Mutational analysis of a nanobody against a phage tail assembly protein

The target is a phage tail assembly protein from Pseudomonadota: MDITLKHPVKLATGQTIGKVTLRRPKVKDLKAAQRVSDKAEEQELALIALLAGLTPEDIEELDLADYKAIAESFRAMLDTQG

The starting nanobody, numbered sequentially rather than by an antibody scheme, is: QVQLQESGGGLVQAGDSLRLSCTTSGSSISYYNMGWFRQAPGEEREFGASISLLGTTDYADSVKGRFTISRDNAKNTVYLQMNSLKAEDTAVYYCAAAVMAGSSRLGLADYWGQGTQVTVSS

Backbone model:
């Protein structure tokens, strides 16, 4: 699942990206995200970072509208009905 | 679009319990962070409880220990179990759905229900 960023972001590696690609979640990804924190927003951020192959710190640098679009796509990957 | 419909409100006595339900249509609740807000007459809408997509719950201090949020994804329904009700709990209760986790605590939910009245008499 590819999400085009309206506001490209510079990663900690120095690379600038204009697209985020999410892989499908596995059970181990959910377990890892849940171990990060007891706060829902931190679990979500950690899970998105894992699926994107990025660090949580890189995800924190996204424009909020782009983060919301990524969260929408993540939700849609779980919705087999549409 | 997601549509939310609350039910289960009513008039009860202080100390009673009440269970609110919120049913979704247009999409599965399994894909949303869900929450309950309430608004008393003359007050601003305030956060009550939330349950994330991954099942993590959060509560306002004023209801913690008395209210329990839960979800039944198979029934497309989120619940608010309200125990040990007080006159101060009198409000219109709103169901909310959000794309981003944590946003319902900030009042930034994407979809809102019409509300259901809960009245607690002393």
């Amino acid at each position: 699942m590819d999400i085009t960023l309206k506001h490209p972001v510079k990663l900690a590696t120095g690379q600038t990206i204009g697209k985020v690609t999410l892989r499908r979640p596995k059970v181990k990804d959910l377990k890892a995200a849940q171990r990060v924190s007891d706060k829902a927003e931190e679990q979500e951020l950690a899970l998105i970072a894992l699926l994107a192959g990025l660090t949580p710190e890189d995800i924190e640098e996204l424009d909020l509208a782009d983060y919301k679009a990524i969260a929408e796509s993540f939700r849609a990957m779980l919705d087999t009905q549409g | 679009q997601v549509q939310l419909q609350e039910s289960g409100g009513g008039l009860v006595q202080a100390g009673d319990s009440l269970r609110l339900s919120c049913t979704t249509s247009g999409s599965s609740i399994s894909y949303y962070n869900m929450g309950w807000f309430r608004q008393a007459p003359g007050e601003e809408r305030e956060f009550g409880a939330s349950i994330s997509l991954l099942g993590t719950t959060d509560y306002a201090d004023s209801v913690k220990g008395r209210f329990t949020i839960s979800r039944d994804n198979a029934k497309n329904t989120v619940y608010l179990q309200m125990n040990s009700l007080k006159a101060e709990d009198t409000a219109v209760y709103y169901c909310a759905a959000a794309v981003m986790a944590g946003s319902s605590r900030l009042g930034l939910a994407d979809y809102w229900g019409q509300g259901t009245q809960v009245t607690v008499s002393s």

All structures and binding effects described here are computed, and none has been tested by experiment.

The first candidate combines Tyr31Thr in CDR1 with Leu106Arg in CDR3. Tyr31 rests against target Arg75 and Asp79, while Leu106 has no consistent contact. The candidate is predicted to bind more tightly and becomes the parent sequence. Thr31 keeps both contacts, reaches target Leu78 and hydrogen bonds to Arg75, and binder Ala101 picks up target Glu41. Arg106 makes no lasting contact, so the compact hydroxyl-bearing threonine is the likelier contributor, although neither mutation is tested alone.

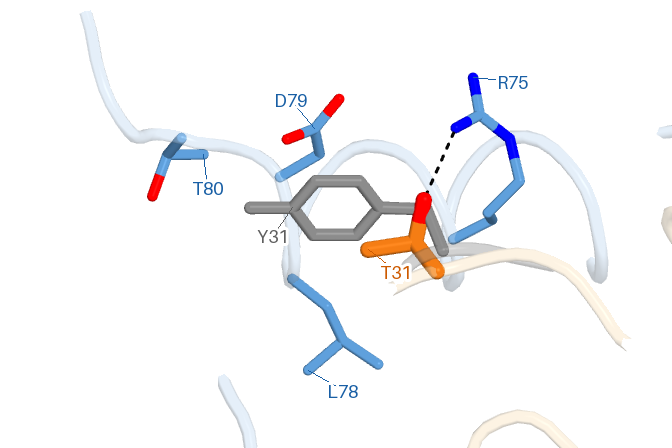
Tyr31Thr beside target Arg75, Leu78 and Asp79, with the old side chain gray, the new one orange and target residues blue. These views use one predicted model apiece and draw its polar contacts as dashes; only those that persist from model to model count as bonds in the text.

The next candidate pairs the reversion Thr31Tyr with Ala101Ser in CDR3. Thr31 holds the contacts just described, and Ala101 lies against target Ala40, Glu41 and Glu44, hydrogen bonding to the last through its backbone. Binding is predicted to be much weaker, with no reliable bound structure. Because the starting nanobody accommodates Tyr31, suspicion falls on Ser101, whose hydroxyl may be poorly satisfied in this close-fitting site.

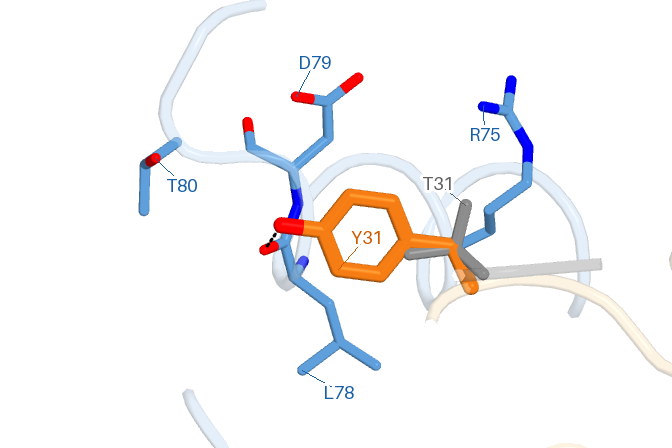
Thr31Tyr beside target Arg75, Leu78 and Asp79.

Met100Leu, Ala101Pro and Gly102Leu alter consecutive CDR3 residues. Met100 contacts target Tyr67 and Lys68, Ala101 makes its backbone bond to target Glu44, and Gly102 grazes target Glu41. This candidate is predicted to bind much more weakly. Leu100 retains only Tyr67, and Leu102 finds no regular partner. Pro101 keeps the alanine's packing but loses the hydrogen bond. Proline has no backbone NH to donate, which plausibly explains part of the loss.

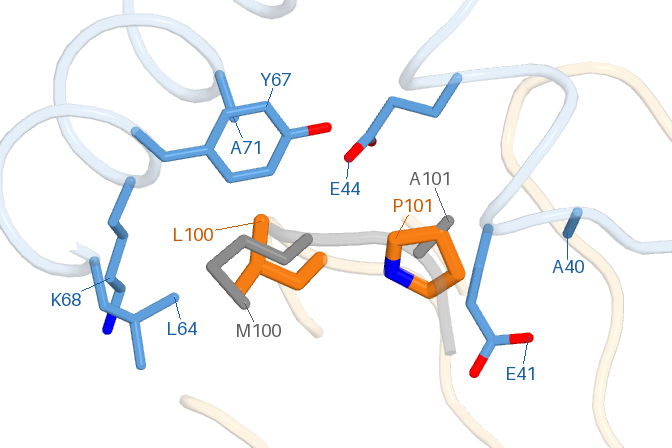
Ala101Pro and Met100Leu near target Glu41, Glu44, Tyr67 and Lys68.

Thr31Val is combined with Val99Ile in CDR3. Thr31 hydrogen bonds to target Arg75, and Val99 sits against the helical target residues Lys68, Ala71 and Glu72. The pair is predicted to bind much more weakly and cannot be placed with confidence. Valine resembles threonine in shape but lacks its hydroxyl, while isoleucine's extra carbon may crowd the helix. Either could be responsible.

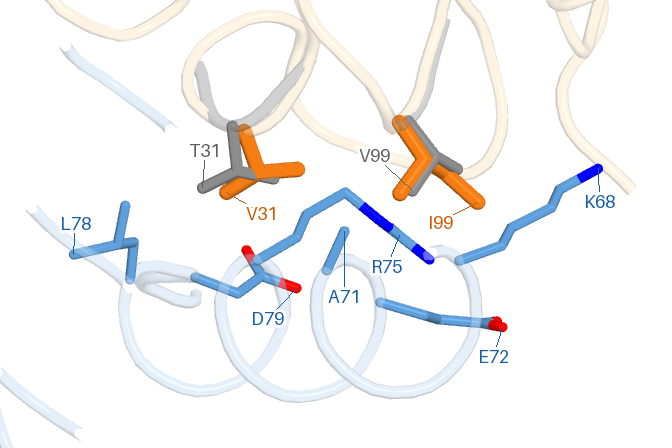
Val99Ile and Thr31Val along target Lys68, Ala71, Glu72 and Arg75.

Ser28Phe in CDR1 accompanies Ser52Arg and Leu54Val in CDR2. The serines lightly touch target Asp79 and Ala40, respectively, and Leu54 packs against target Leu47. Much weaker binding is predicted, and the binding mode is unresolved. Valine may be too short to reach Leu47, and arginine may not fit the space that Ser52 occupies.

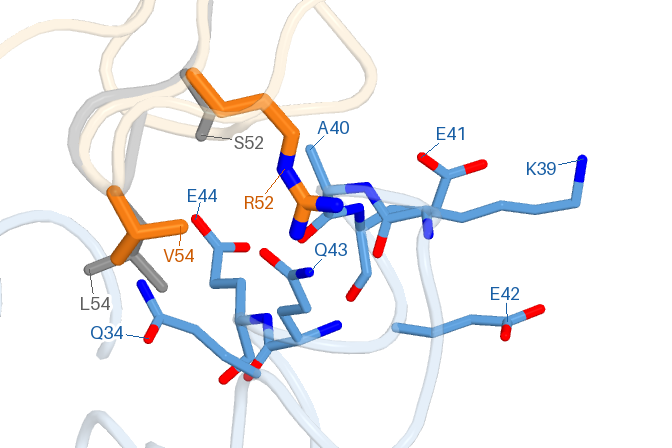
Leu54Val and Ser52Arg, overlaid on the parent complex, near target Gln34, Ala40 and Gln43.

Ser30Arg in CDR1 and Ser104Ala in CDR3 replace residues that make no persistent contact. The candidate is predicted to bind about as tightly as the parent sequence, which is retained. Arg30 only brushes target Thr80, Ala104 stays clear, and binder Ala101 loses its contact with target Glu41. Both mutated positions appear peripheral enough to tolerate these changes.

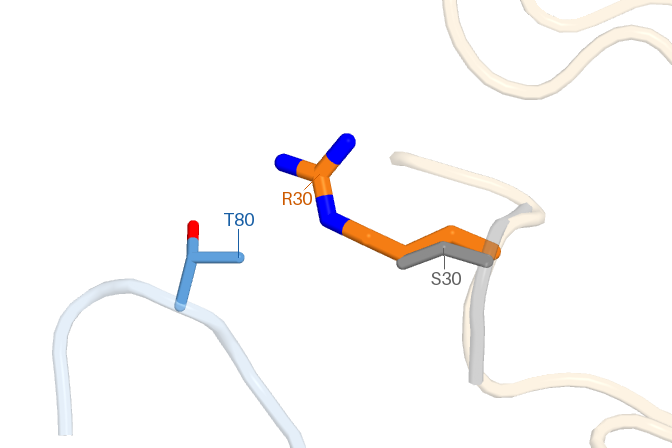
Ser30Arg near target Thr80.

Thr56Ser in CDR2 is tested with Ala101Leu. Thr56 packs against target Ala40 and hydrogen bonds to target Gln43, while Ala101 fits against target Ala40, Glu41 and Glu44. The nanobody is predicted to bind much more weakly, and no dependable complex emerges. Serine keeps the hydroxyl but gives up a methyl group. Leucine may be the larger problem, since its bulk could push the backbone away from Glu44.

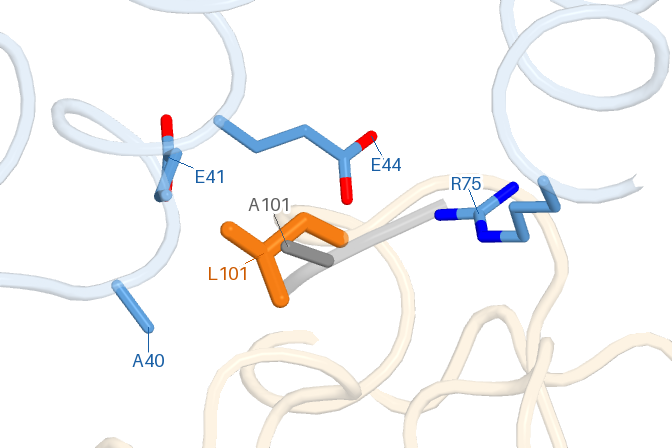
Ala101Leu beside target Ala40, Glu41 and Glu44.

Another candidate carries Tyr32Lys, Leu54Thr, Val99Lys and Gly102Ala. On the target, CDR1 residue Tyr32 contacts Arg75, Leu54 contacts Leu47, Val99 contacts the helix around Ala71, and Gly102 skims Glu41. The prediction is for much weaker binding, with an uncertain orientation. The lysines would bring positive charge near target Arg75 and Lys68 while removing packing surfaces, but the effects of four simultaneous changes cannot be separated.

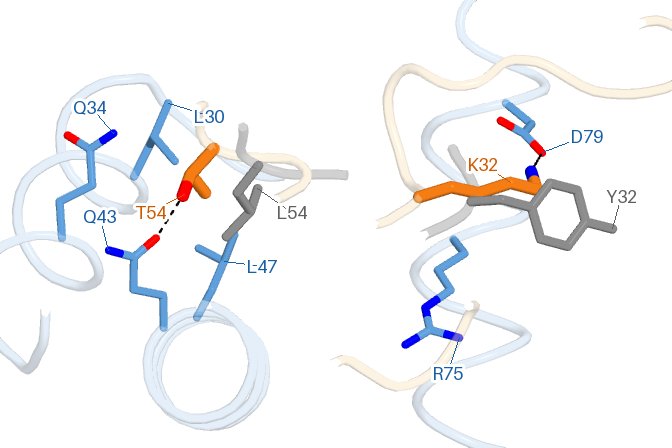
Leu54Thr and Tyr32Lys near target Gln43, Leu47 and Arg75.

Ser28Arg, Leu53Phe and Leu54Arg are introduced together. Ser28 lies at the edge of target Asp79, and the CDR2 leucines 53 and 54 meet target Phe74 and Leu47, respectively. This variant is predicted to bind much more weakly and has no well-defined placement. A charged arginine probably suits the nonpolar Leu47 site poorly, and phenylalanine may be too broad for the neighboring position.

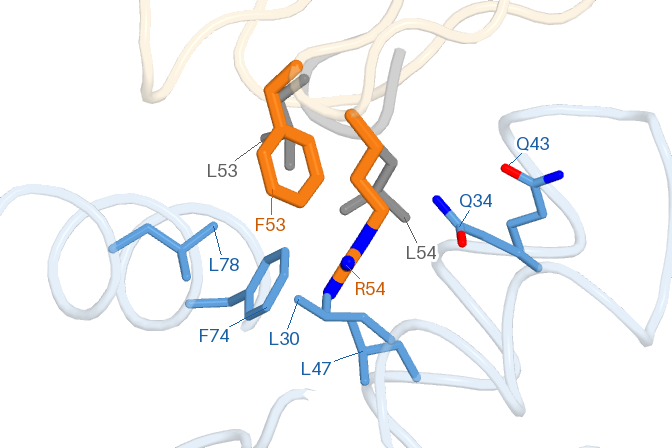
Leu54Arg and Leu53Phe, overlaid on the parent complex, near target Leu47, Phe74 and Leu78.

Thr31Gly and Met100Phe change the residues facing target Arg75, Leu78 and Asp79 and target Tyr67 and Lys68, respectively. Together they are predicted to weaken binding greatly, leaving no credible docked structure. Glycine removes the threonine's hydroxyl and packing surface, and a rigid phenyl ring may fit less readily than flexible methionine.

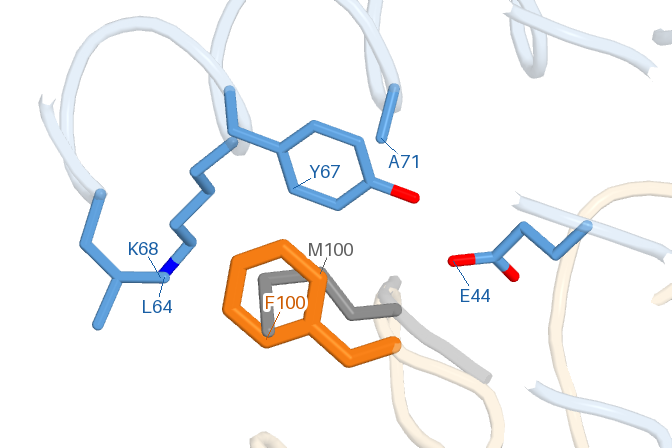
Met100Phe near target Leu64, Tyr67 and Lys68.

Asn33Phe in CDR1 joins Val99Leu and Met100Lys. Asn33 makes glancing contact with target Glu44, while Val99 and Met100 cover the target helix from Tyr67 to Glu72. The candidate is predicted to bind much more weakly, and its position on the target is undetermined. Larger side chains at 33 and 99 may obstruct close approach, and Lys100 could be repelled by target Lys68.

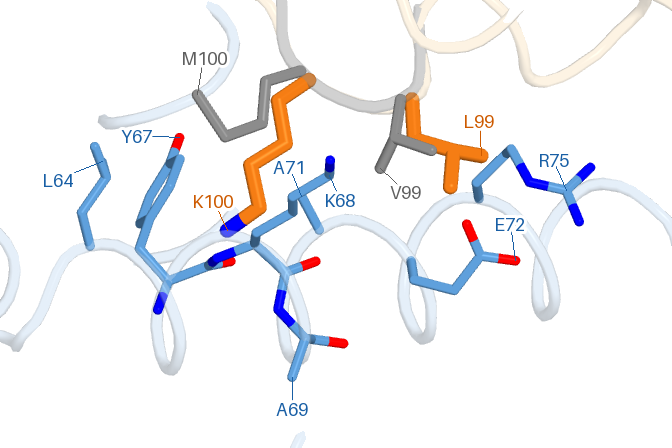
Val99Leu and Met100Lys, overlaid on the parent complex, along target Tyr67, Lys68, Ala71 and Glu72.

Leu54Val, Val99Gln and Ala101Tyr replace nonpolar residues that contact target Leu47, Ala71 and Glu44, respectively, among others. Much weaker binding is predicted for this combination, which yields no trustworthy complex. Tyrosine probably overfills the alanine site, although reduced reach at 54 and a longer, polar side chain at 99 could also contribute.

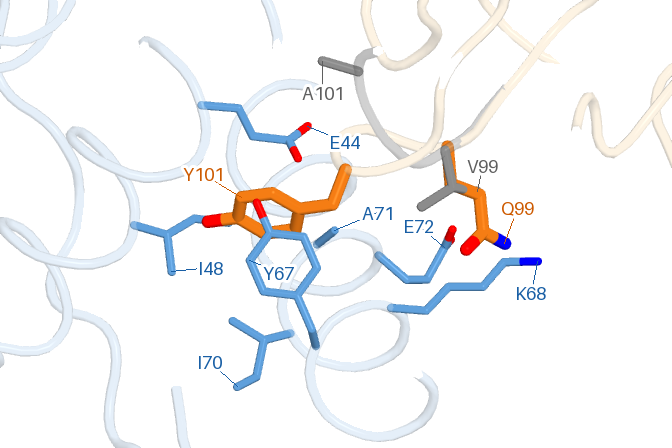
Ala101Tyr and Val99Gln near target Glu44, Tyr67, Lys68 and Ala71.

Ser30Arg returns alongside Leu53Ile, Asp58Glu and Met100Thr. Ser30 and the CDR2 residue Asp58 have no stable contacts, Leu53 touches target Phe74, and Met100 touches target Tyr67 and Lys68. The candidate is predicted to bind more tightly, and all four mutations enter the parent sequence. Glu58 packs against target Lys39 and hydrogen bonds to the backbone of target Ala40. Ile53 shifts to target Arg75, Thr100 keeps Tyr67, and Arg30 grazes target Asp79. Arg75 also gains a backbone hydrogen bond from binder Thr31 and packing from binder Val99. Glutamate's extra methylene plausibly supplies the reach that aspartate lacks, though its contribution is not isolated.

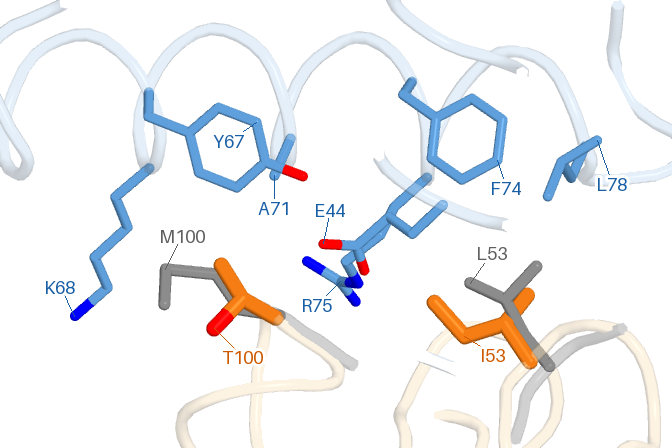
Met100Thr and Leu53Ile near target Tyr67, Lys68, Phe74 and Arg75.

Leu54Gln and Thr56Ala modify CDR2, where Leu54 contacts target Leu47 and Thr56 contacts target Ala40 and Gln43. Relative to the new parent sequence, this candidate is predicted to bind much more weakly. Gln54 touches its surroundings only loosely, and Ala56 keeps Ala40 but loses the hydrogen bond to Gln43. Binder Glu58 also loses its bond to Ala40, and binder Val99 leaves target Arg75. Nonpolar packing and the threonine hydroxyl may jointly hold this loop in place.

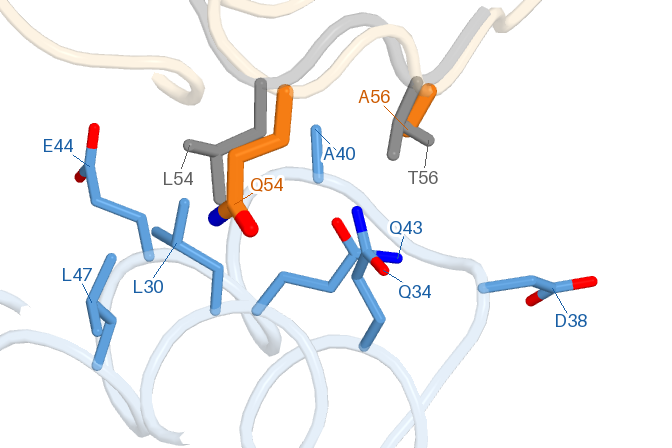
Leu54Gln and Thr56Ala near target Gln34, Ala40, Gln43 and Leu47.

A further candidate contains Ser52Phe, Leu54Asp, Arg106Gly and Asp110Leu. Ser52 is just within reach of target Ala40, and Leu54 rests on target Leu47. In this parent sequence, CDR3 residues Arg106 and Asp110 form salt bridges with target Glu41 and Lys68, respectively. The candidate is predicted to bind much more weakly, without a convincing bound arrangement. Removing both charge pairs while placing a carboxylate at a nonpolar site is a plausible cause.

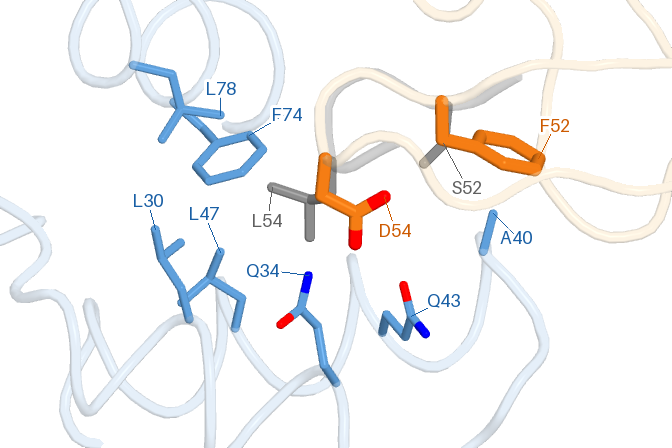
Leu54Asp and Ser52Phe, overlaid on the parent complex, near target Ala40, Gln43 and Leu47.

Leu54Arg is next combined with Glu58Leu and Asp110Asn. The original residues engage target Leu47, the target Lys39–Ala40 segment and target Lys68, respectively. Binding is predicted to weaken sharply, and the complex is poorly defined. Leucine's side chain cannot hydrogen bond to Ala40, neutral asparagine cannot form a salt bridge, and arginine again appears mismatched with Leu47.

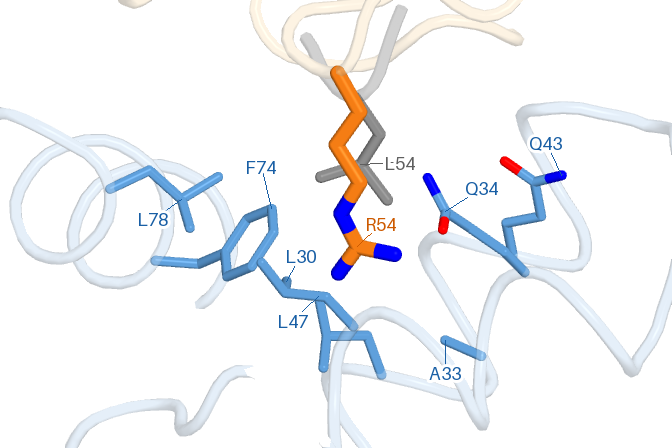
Leu54Arg, overlaid on the parent complex, near target Leu30, Gln34 and Leu47.

Ile29Val in CDR1 accompanies Thr31Tyr and Gly102Leu. Ile29 has no sustained contact, Thr31 hydrogen bonds to target Arg75 through both side chain and backbone, and Gly102 lies at the edge of target Glu41. This candidate is predicted to bind more weakly. Tyr31 keeps the backbone bond but trades the other for one to target Asp79. Leu102 adds only marginal contacts, Val29 adds none, and binder Val99 loses Arg75. The result is consistent with a preference for threonine at 31, although Leu102 may share responsibility.

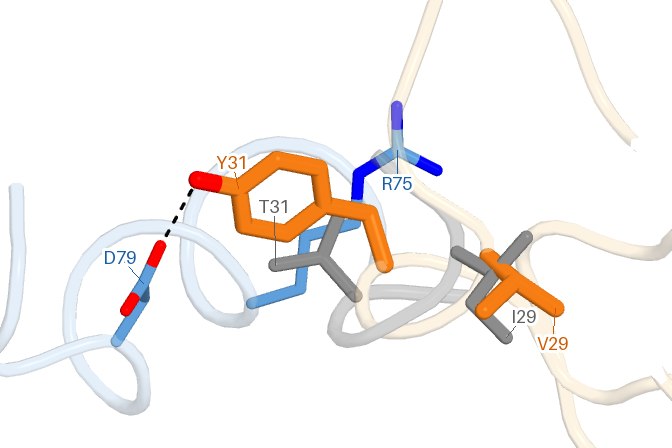
Thr31Tyr and Ile29Val near target Arg75 and Asp79.

Ser28Pro, Ile29Val and Ser104Ala change residues that have no regular target contact in the parent sequence. The candidate is predicted to bind more tightly, and the three mutations are retained. Pro28 packs against target Asp79, while Val29 and Ala104 remain out of contact. Binder Arg30 now hydrogen bonds to the backbone of target Leu78, and binder Ile53 reaches target Phe74. Target Arg75 loses its backbone bond from Thr31 and its contact with Val99. Proline may stiffen CDR1 in a favorable shape, but the mixed contact changes do not fully explain the gain.

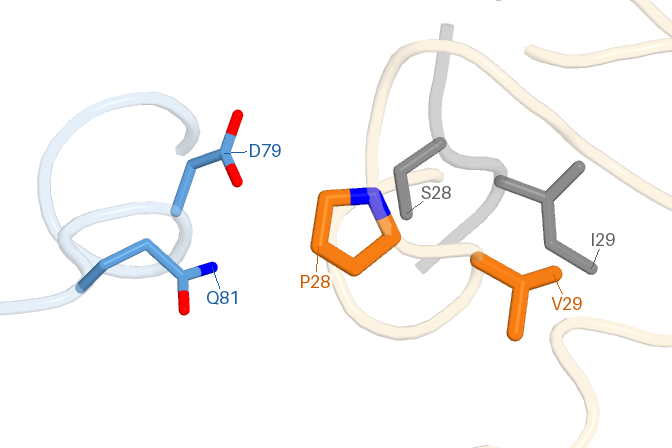
Ser28Pro and Ile29Val near target Asp79 and Gln81.

This design is the best overall. It has a confidently modeled interface and is predicted to bind much more tightly than the starting nanobody.

Its sequence is: QVQLQESGGGLVQAGDSLRLSCTTSGSPVRTYNMGWFRQAPGEEREFGASISILGTTEYADSVKGRFTISRDNAKNTVYLQMNSLKAEDTAVYYCAAAVTAGSARRGLADYWGQGTQVTVSS

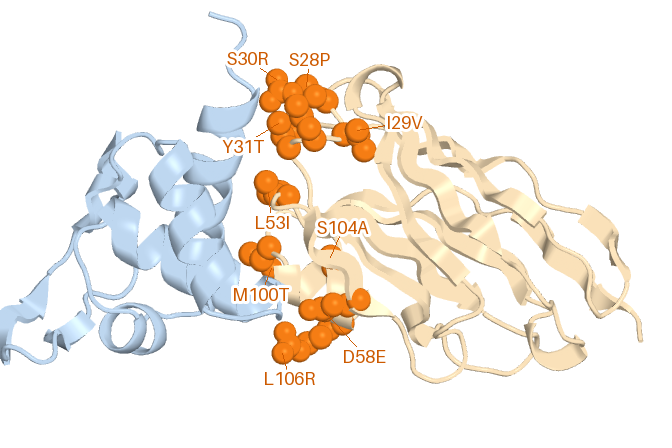
The final complex, with the target pale blue, the binder pale orange and side chains that differ from the start shown as orange spheres.

The predictions favor compact side chains against this largely helical surface, supported by complementary polar contacts. In CDR3, these are a small Ala101 with its backbone free to bond to target Glu44, Val99 against target Ala71, and Thr100 against target Tyr67. Arg106 and Asp110 supply opposite charges for target Glu41 and Lys68. In CDR2, the favored residues are aliphatic Ile53 and Leu54 for target Phe74 and Leu47, hydroxyl-bearing Thr56 for target Gln43, and Glu58, long enough to reach the target Ala40 backbone. In CDR1, Thr31 and aromatic Tyr32 engage target Arg75, with Pro28 and Arg30 at the rim.

Because mutations are always tested in groups, individual preferences remain inferences. With that limit, the predictions argue against proline, serine or bulky residues at binder position 101, longer side chains at 99, and shorter, polar or charged residues at 54. They also disfavor removing the hydroxyls at 31 and 56 or the charges at 58, 106 and 110.